Researcher: The target is a BolA family transcriptional regulator.

Target sequence: MTAEELQSLIAAGLPCQHLRVEGDGRHWSAVIVSAEFEGKRLIQRHQRVYATLGARMHTDEVHALSMKTLTPAEWAASPDLH

Starting minibinder: GLSALVRAAAARAERMIDRLPDPDDRILARQLLELLKEAVEDPGLMPTFMGMARASLRHMTPQGRRVVRRITRNLVEAKRAQ

Backbone model:
């Protein structure tokens, strides 16, 4: 699996104002910005992203995924992540 | 936020995670700790946390799994003691 494939899976299942996935095929880092995260706790945001990946969460395709899950407002307030 | 007892348990958890030799274990454990901090403050989120933890644990070393389980117990006990 490539970073582009992982990014496509997330984008297909979750409307994102910004999405960036980096990784080496086993260790993944994602910045995920979605208005759907408004009013959601961190655990709910993570669960929502995991839902876009489906059965792949149970395989070695997504071995270690570090996520930052932000609303558009939080993204605007986080210049260090740009 | 978090009570003093839960904050102290979280700080100890961070030190335990930092000592894990496997870098994937450290990444996954840190992410789970952030989710756990939310789940201990809202009992309705504990089942969601446990499901996400189970998914991550299958990718961890036995040492990493033991540390995550101990951290989870310690934070739950700290919350109950406040």
């Amino acid at each position: 699996m490539t970073a582009e494939e992982l990014q496509s899976l997330i984008a297909a299942g979750l409307p994102c104002q910004h999405l960036r996935v980096e990784g080496d095929g086993r260790h993944w880092s994602a910045v995920i910005v979605s208005a759907e995260f408004e009013g959601k706790r961190l655990i709910q945001r993570h669960q929502r992203v995991y839902a876009t990946l489906g059965a792949r969460m149970h395989t070695d395709e997504v071995h270690a995924l570090s996520m930052k899950t932000l609303t558009p407002a939080e993204w605007a307030a986080s210049p260090d992540l740009h | 936020g978090l009570s003093a007892l839960v904050r102290a348990a979280a700080a100890r958890a961070e030190r335990m995670i930092d000592r894990l030799p496997d870098p994937d274990d450290r990444i996954l454990a840190r992410q789970l700790l952030e989710l756990l901090k939310e789940a201990v403050e809202d009992p309705g989120l504990m089942p969601t946390f446990m499901g996400m933890a189970r998914a991550s644990l299958r990718h961890m070393t036995p040492q990493g799994r033991r540390v995550v389980r101990r951290i989870t117990r310690n934070l739950v006990e700290a919350k109950r003691a406040q």

Modeller: All structures and binding effects here are computed, and would need confirming by experiment.

Researcher: Binder Met52, in helix 3, rests against target Ile43, His46, Gln47 and Tyr50. Categorise M52F: affinity-enhancing, affinity-reducing or affinity-neutral.

Modeller: Predicted to be roughly affinity-neutral. Phenylalanine meets the same residues, so one large hydrophobic side chain seems to stand in for another without adding much. The starting design remains the reference, the design on which each mutant is built and against which it is judged.

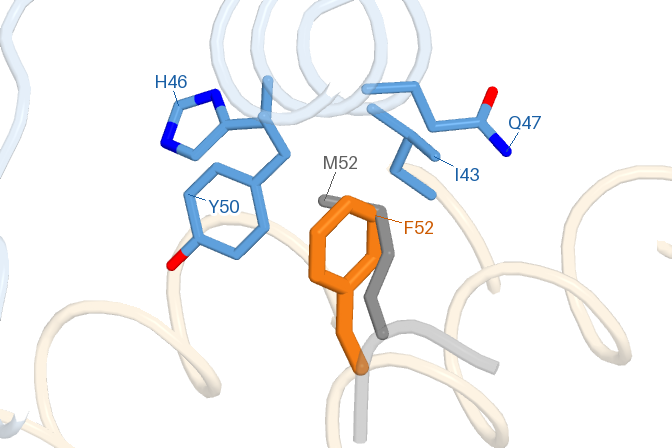
M52F beside target Ile43, His46, Gln47 and Tyr50, with the old side chain gray, the new one orange and target residues blue. Throughout, dashed lines are the polar contacts of just the one model drawn; only those that persist from model to model count as bonds in the text.

Researcher: Binder Leu35, in helix 2, touches target Leu42, Ile43 and His46. How does binding shift, if at all, with L35S?

Modeller: Predicted binding shifts downward, and the mutant cannot be placed reliably. Small, polar serine probably leaves this largely hydrophobic patch uncovered. Leucine stays.

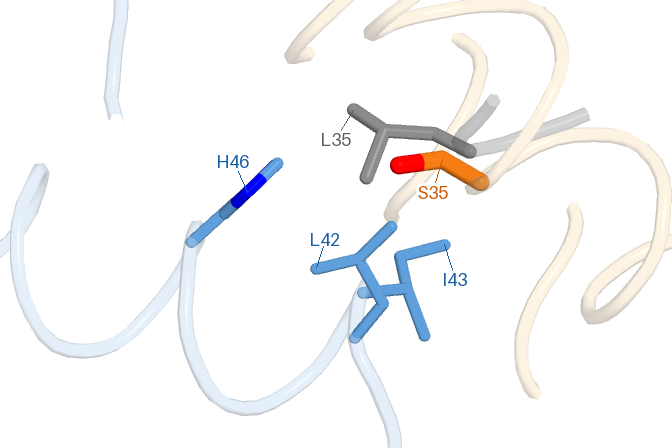
L35S with target Leu42, Ile43 and His46.

Researcher: Binder Glu38 lies against target Arg41 and Leu42 and hydrogen-bonds to the backbone of Leu42 and Ile43. Comment on whether E38Y favours or disfavours binding.

Modeller: It strongly disfavours predicted binding, and no trustworthy pose emerges. Glutamate probably caps the exposed backbone NH groups where a target helix begins, a job that suits a carboxylate much better than a bulky phenol.

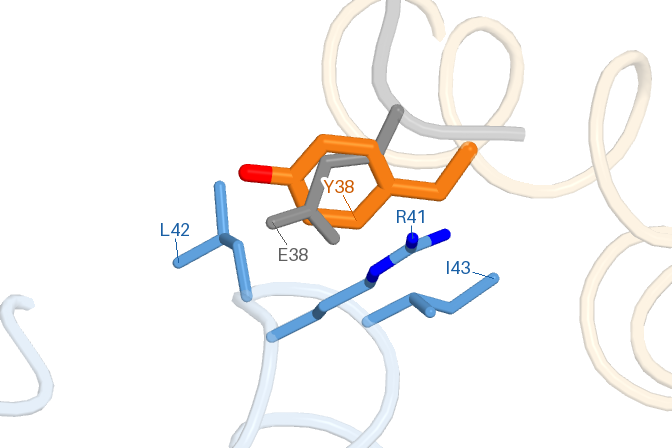
E38Y with target Arg41, Leu42 and Ile43.

Researcher: How would you categorise E38P, which replaces the same backbone-bonding glutamate?

Modeller: Strongly affinity-reducing in the prediction, with the binder's placement uncertain. Proline's side chain cannot accept those hydrogen bonds, and it may also distort binder helix 2. Glu38 is kept.

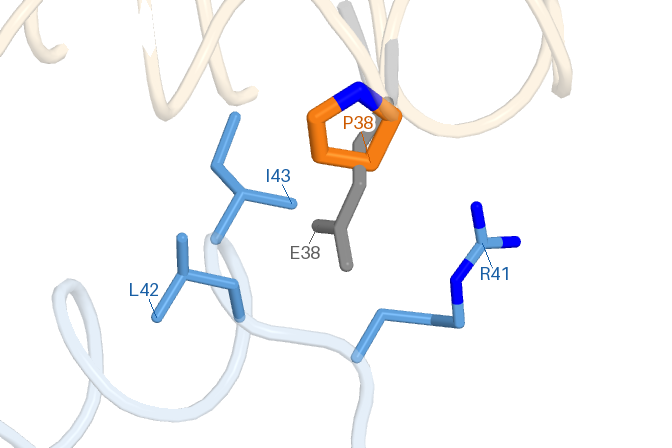
E38P with target Arg41, Leu42 and Ile43.

Researcher: Binder Phe49, in helix 3, contacts target Ile43. Can you tell me how binding shifts with F49V?

Modeller: Computed binding shifts downward. Valine still reaches target Ile43, and binder Glu38 now presses against it too, but binder Thr48 loses touch with it and binder Arg58 no longer rests on target His58. The smaller side chain may change how helix 3 sits. Phe49 stays.

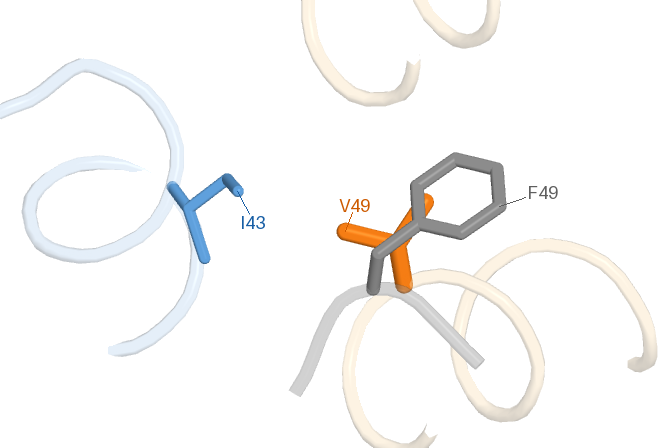
F49V with target Ile43.

Researcher: Binder Glu38 bonds to the start of the target helix, while binder Thr48 touches that helix at Ile43 and Gln47. Does E38F with T48S favour or disfavour binding?

Modeller: The pair strongly disfavours modelled binding and gives no dependable pose. Losing the carboxylate could be enough, judging by the single substitutions at 38, but serine's share cannot be separated. Neither is kept.

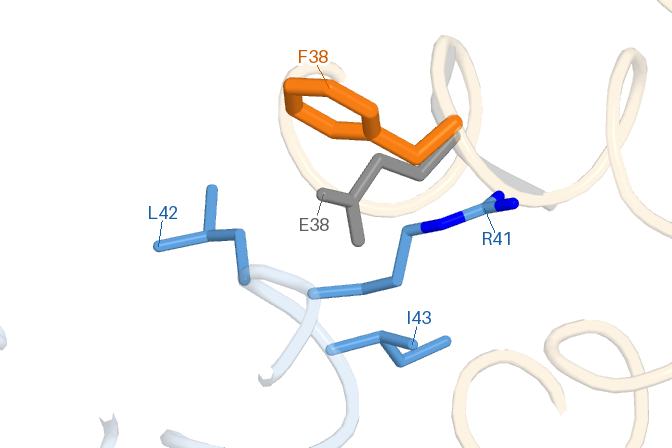
E38F, laid onto the reference pose, with target Arg41, Leu42 and Ile43.

Researcher: Binder Gln31 touches target His46 and hydrogen-bonds to Tyr50 and the backbone of Leu65 and Met67. Binder Leu35 covers target Leu42, Ile43 and His46. Categorise Q31N with L35G.

Modeller: Affinity-reducing, by prediction, with no clear bound arrangement. Asparagine may be too short to reach the target strand, while glycine removes a hydrophobic side chain and tends to loosen helices. Either could be responsible, and the reference stands.

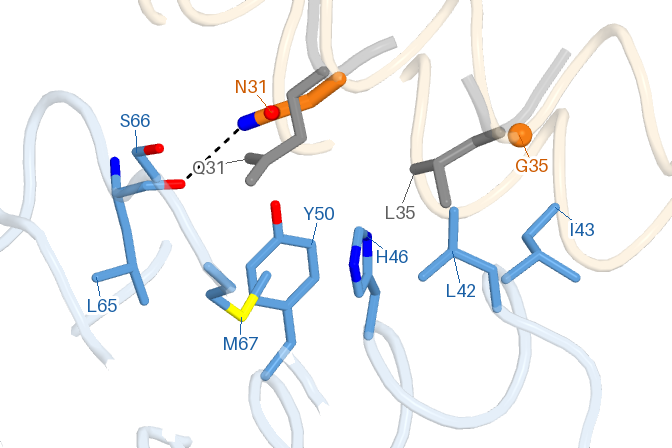
Q31N and L35G with target Leu42, Ile43, His46, Tyr50 and Leu65 through Met67.

Researcher: Binder Met52 spans target Ile43, His46, Gln47 and Tyr50. How does binding shift, if at all, with M52I?

Modeller: Predicted binding shifts upward, and this mutant becomes the reference. Isoleucine touches only Tyr50, so the contacts do not explain the gain. Possibly a compact, less flexible hydrophobic side chain is easier to accommodate.

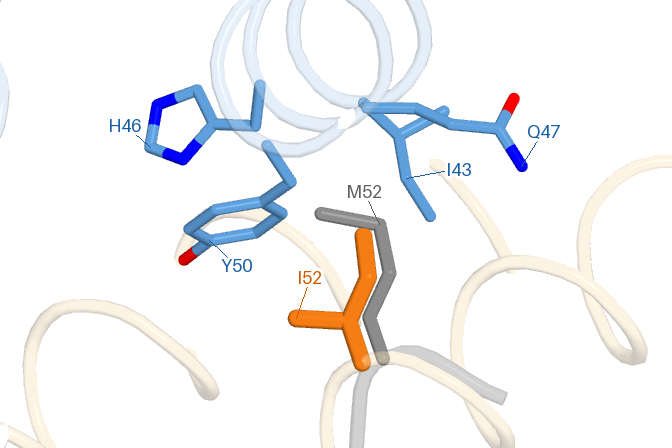
M52I with target Ile43, His46, Gln47 and Tyr50.

Researcher: Binder Gln31 meets target His46 and bonds to the Leu65 and Met67 backbone, while binder Ala39 just grazes target Ile43. Comment on Q31L with A39E.

Modeller: It strongly disfavours computed binding, leaving the pose unresolved. Leucine cannot make glutamine's hydrogen bonds, and glutamate may bring a charge up against hydrophobic Ile43. Their effects cannot be told apart, and both are dropped.

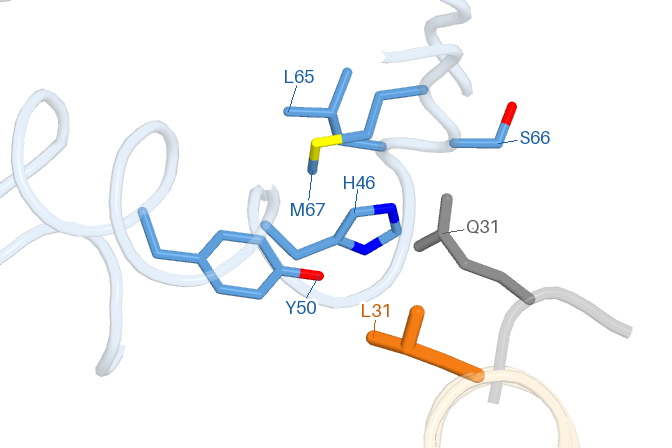
Q31L with target His46, Tyr50, Leu65, Ser66 and Met67.

Researcher: Binder Leu28 touches target Ala64, and binder Ile52 touches target Tyr50. Categorise L28K with I52R.

Modeller: Predicted to be affinity-reducing. Lys28 forms a salt bridge with target Asp60 and contacts His63, while Arg52 lies on target Tyr50 and hydrogen-bonds to it and His63. However, binder Asp24 now sits near the like-charged target Asp60. That repulsion, or the cost of stripping water from the new charges, may outweigh the added bonds. The reference is unchanged.

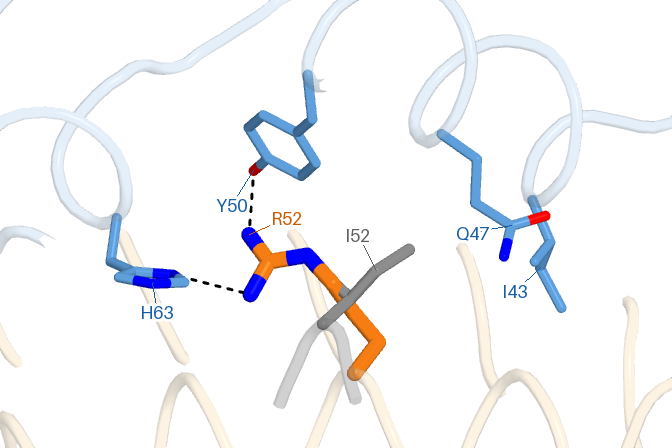
I52R with target Ile43, Gln47, Tyr50 and His63.

Researcher: Binder Ile27 contacts target His27. In this reference, binder Glu38 has a salt bridge to target Arg41 as well as its backbone bonds. How does binding shift with I27L and E38Q?

Modeller: Downward, as modelled. Leu27 touches target Ser66 instead, and Gln38 keeps the backbone bonds but not the salt bridge. Binder Asp42 also loses its bridge to Arg41, and binder Gln31 loses its contacts with target His46 and Met67. The charge at 38 may therefore matter, although I27L could contribute. Neither is retained.

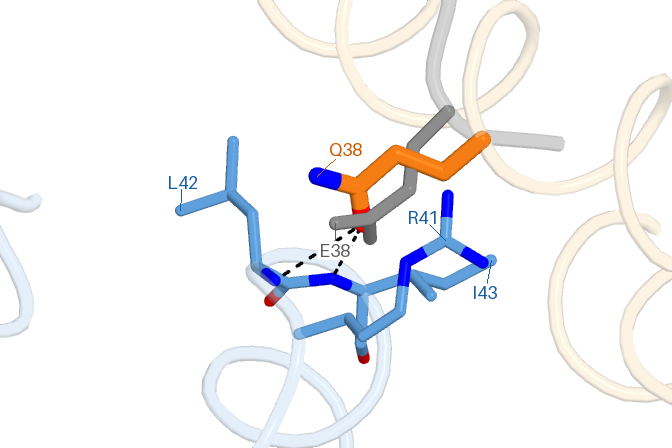
E38Q with target Arg41, Leu42 and Ile43.

Researcher: With binder Glu38 engaging target Arg41, Leu42 and Ile43, does E38W favour or disfavour binding?

Modeller: It strongly disfavours predicted binding, with no convincing placement. Tryptophan offers neither a negative charge nor an acceptor for the backbone NH groups, and probably crowds the site. Glutamate stays.

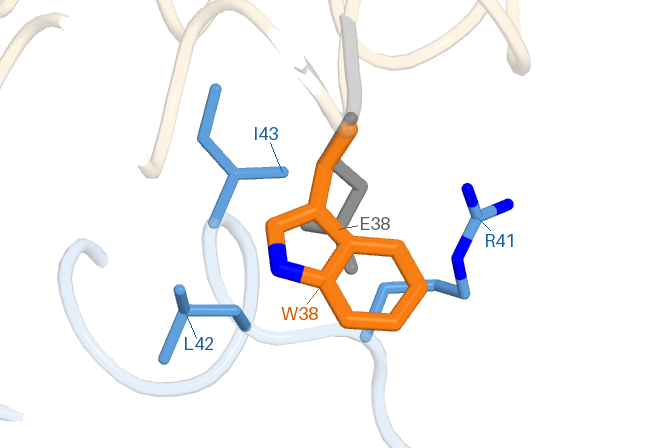
E38W, laid onto the reference pose, with target Arg41, Leu42 and Ile43.

Researcher: Binder Leu45 touches target Arg41 and Ile43, and binder Ile52 rests on target Tyr50. Categorise L45Y with I52L.

Modeller: Affinity-enhancing in the prediction, so both enter the reference. Tyr45 lies against target Ile43 and Gln44 and hydrogen-bonds to Gln44, while Leu52 keeps the Tyr50 contact. A ring with a polar tip plausibly suits that mixed surface near Gln44, but neither substitution can be credited alone.

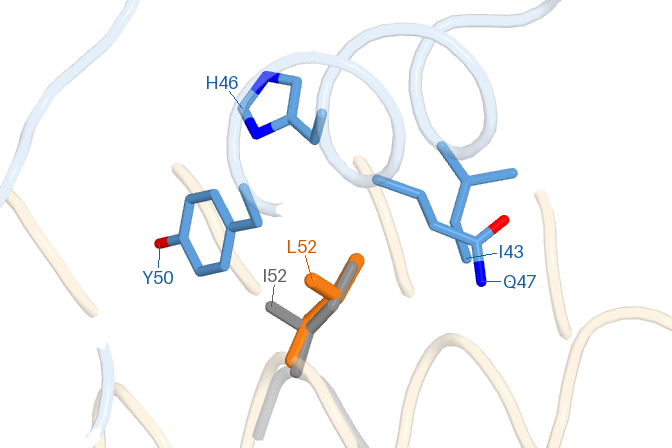
I52L with target Ile43, His46, Gln47 and Tyr50.

Researcher: Binder Glu38 contacts target Arg41 and bonds to the Leu42 and Ile43 backbone, and binder Thr48 meets target Ile43 and Gln47. How does binding shift with E38Q and T48H?

Modeller: Computed binding shifts sharply downward, and the binder sits differently. Gln38 keeps the bond to Ile43 but loses Leu42. His48 contacts target Ile43, His46 and Tyr50 and hydrogen-bonds to His46. A weaker cap and a bulkier residue at 48 may together displace the binder. Both are discarded.

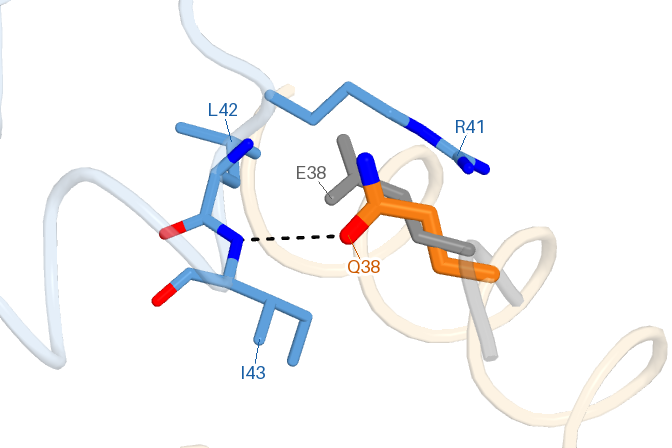
E38Q with target Arg41, Leu42 and Ile43.

Researcher: Binder Asp24 touches and hydrogen-bonds to target His27, while binder Glu38 holds the Leu42 and Ile43 backbone. Comment on D24Y with E38M.

Modeller: It strongly disfavours modelled binding, and no reliable pose results. Methionine is unlikely to replace glutamate's hydrogen bonds, which could account for the drop, so this says little about tyrosine at 24. The reference stands.

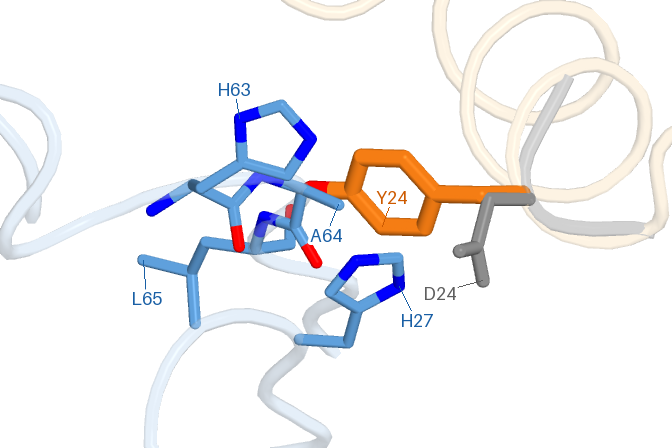
D24Y, laid onto the reference pose, with target His27, His63, Ala64 and Leu65.

Researcher: Categorise D24I, which replaces that same partner of target His27.

Modeller: Predicted to be strongly affinity-enhancing, making this mutant the reference. Ile24 gives up the hydrogen bond and nestles against target Arg26 and His27. Binder Ile27 also gains contact with His27, and binder Gln31 with target Ser66. Covering the arginine's carbon chain and the histidine ring may be worth more than a polar bond that competes with water.

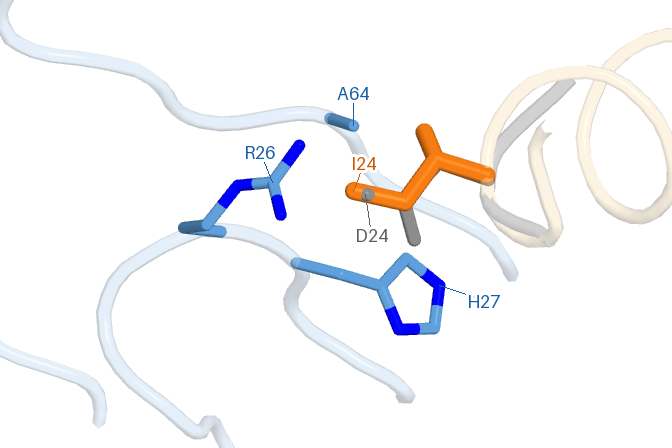
D24I with target Arg26, His27 and Ala64.

Researcher: Binder Thr48 sits against target Ile43 and Gln47. How does binding shift, if at all, with T48Y?

Modeller: Predicted binding shifts sharply downward. Tyrosine keeps both contacts and adds a hydrogen bond to target His46. Further along helix 3, binder Arg58 loses its bond to the target Thr59 backbone, and binder His59 switches its backbone bond from target Val62 to Asp60. The large ring may nudge the helix out of register, though the contacts alone hardly explain so large a drop. Threonine stays.

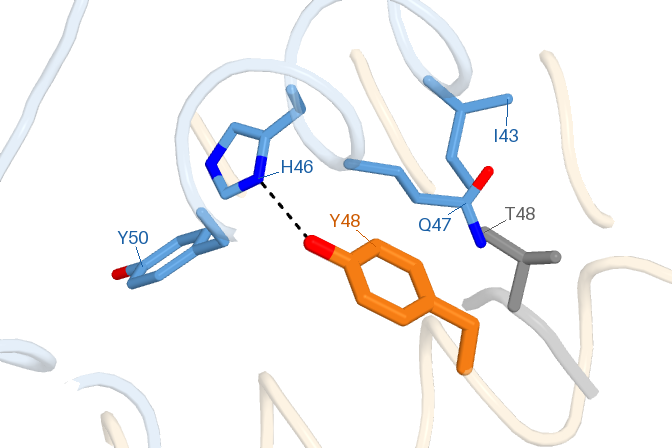
T48Y with target Ile43, His46, Gln47 and Tyr50.

Researcher: Which design comes out best overall?

Modeller: The one carrying D24I, L45Y and M52L, which is predicted to bind far better than the starting design.

Its sequence: GLSALVRAAAARAERMIDRLPDPIDRILARQLLELLKEAVEDPGYMPTFMGLARASLRHMTPQGRRVVRRITRNLVEAKRAQ

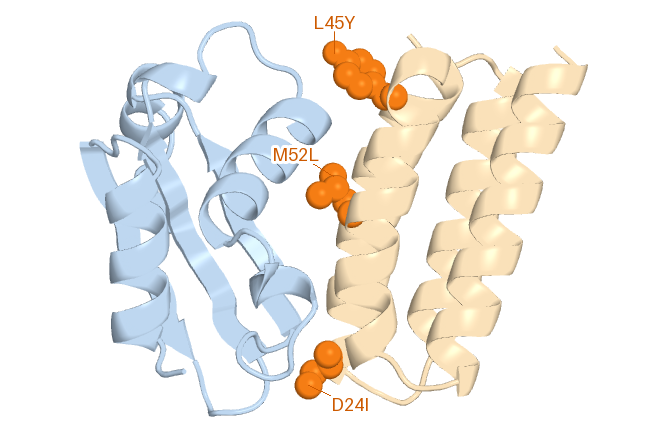
The whole final complex, with the target pale blue, the binder pale orange and side chains that differ from the start as orange spheres.

Researcher: What does this target want from a binder?

Modeller: On binder helix 2, the predictions favour polar side chains that reach the target's backbone: glutamate at 38 for Leu42 and Ile43, and glutamine at 31 for Leu65 and Met67. Every mutant lacking Glu38 fares worse, while the case for Gln31 rests on paired substitutions. They also favour hydrophobic cover, with leucine at 35 over target Leu42, Ile43 and His46, and isoleucine at 24 against target Arg26 and His27.

On helix 3, they favour phenylalanine at 49, compact threonine at 48 and a branched aliphatic residue at 52 against target Tyr50. Tyrosine at 45, reaching target Gln44, is supported only together with Leu52. Binder Arg58 and His59 engage the target from His58 to Ala64, but their side-chain preferences are untested.

The predictions argue against shrinking 35 or 49, placing a ring at 48, or introducing positive charges at 28 and 52 together. Even mutants that gain hydrogen bonds or a salt bridge can lose predicted affinity.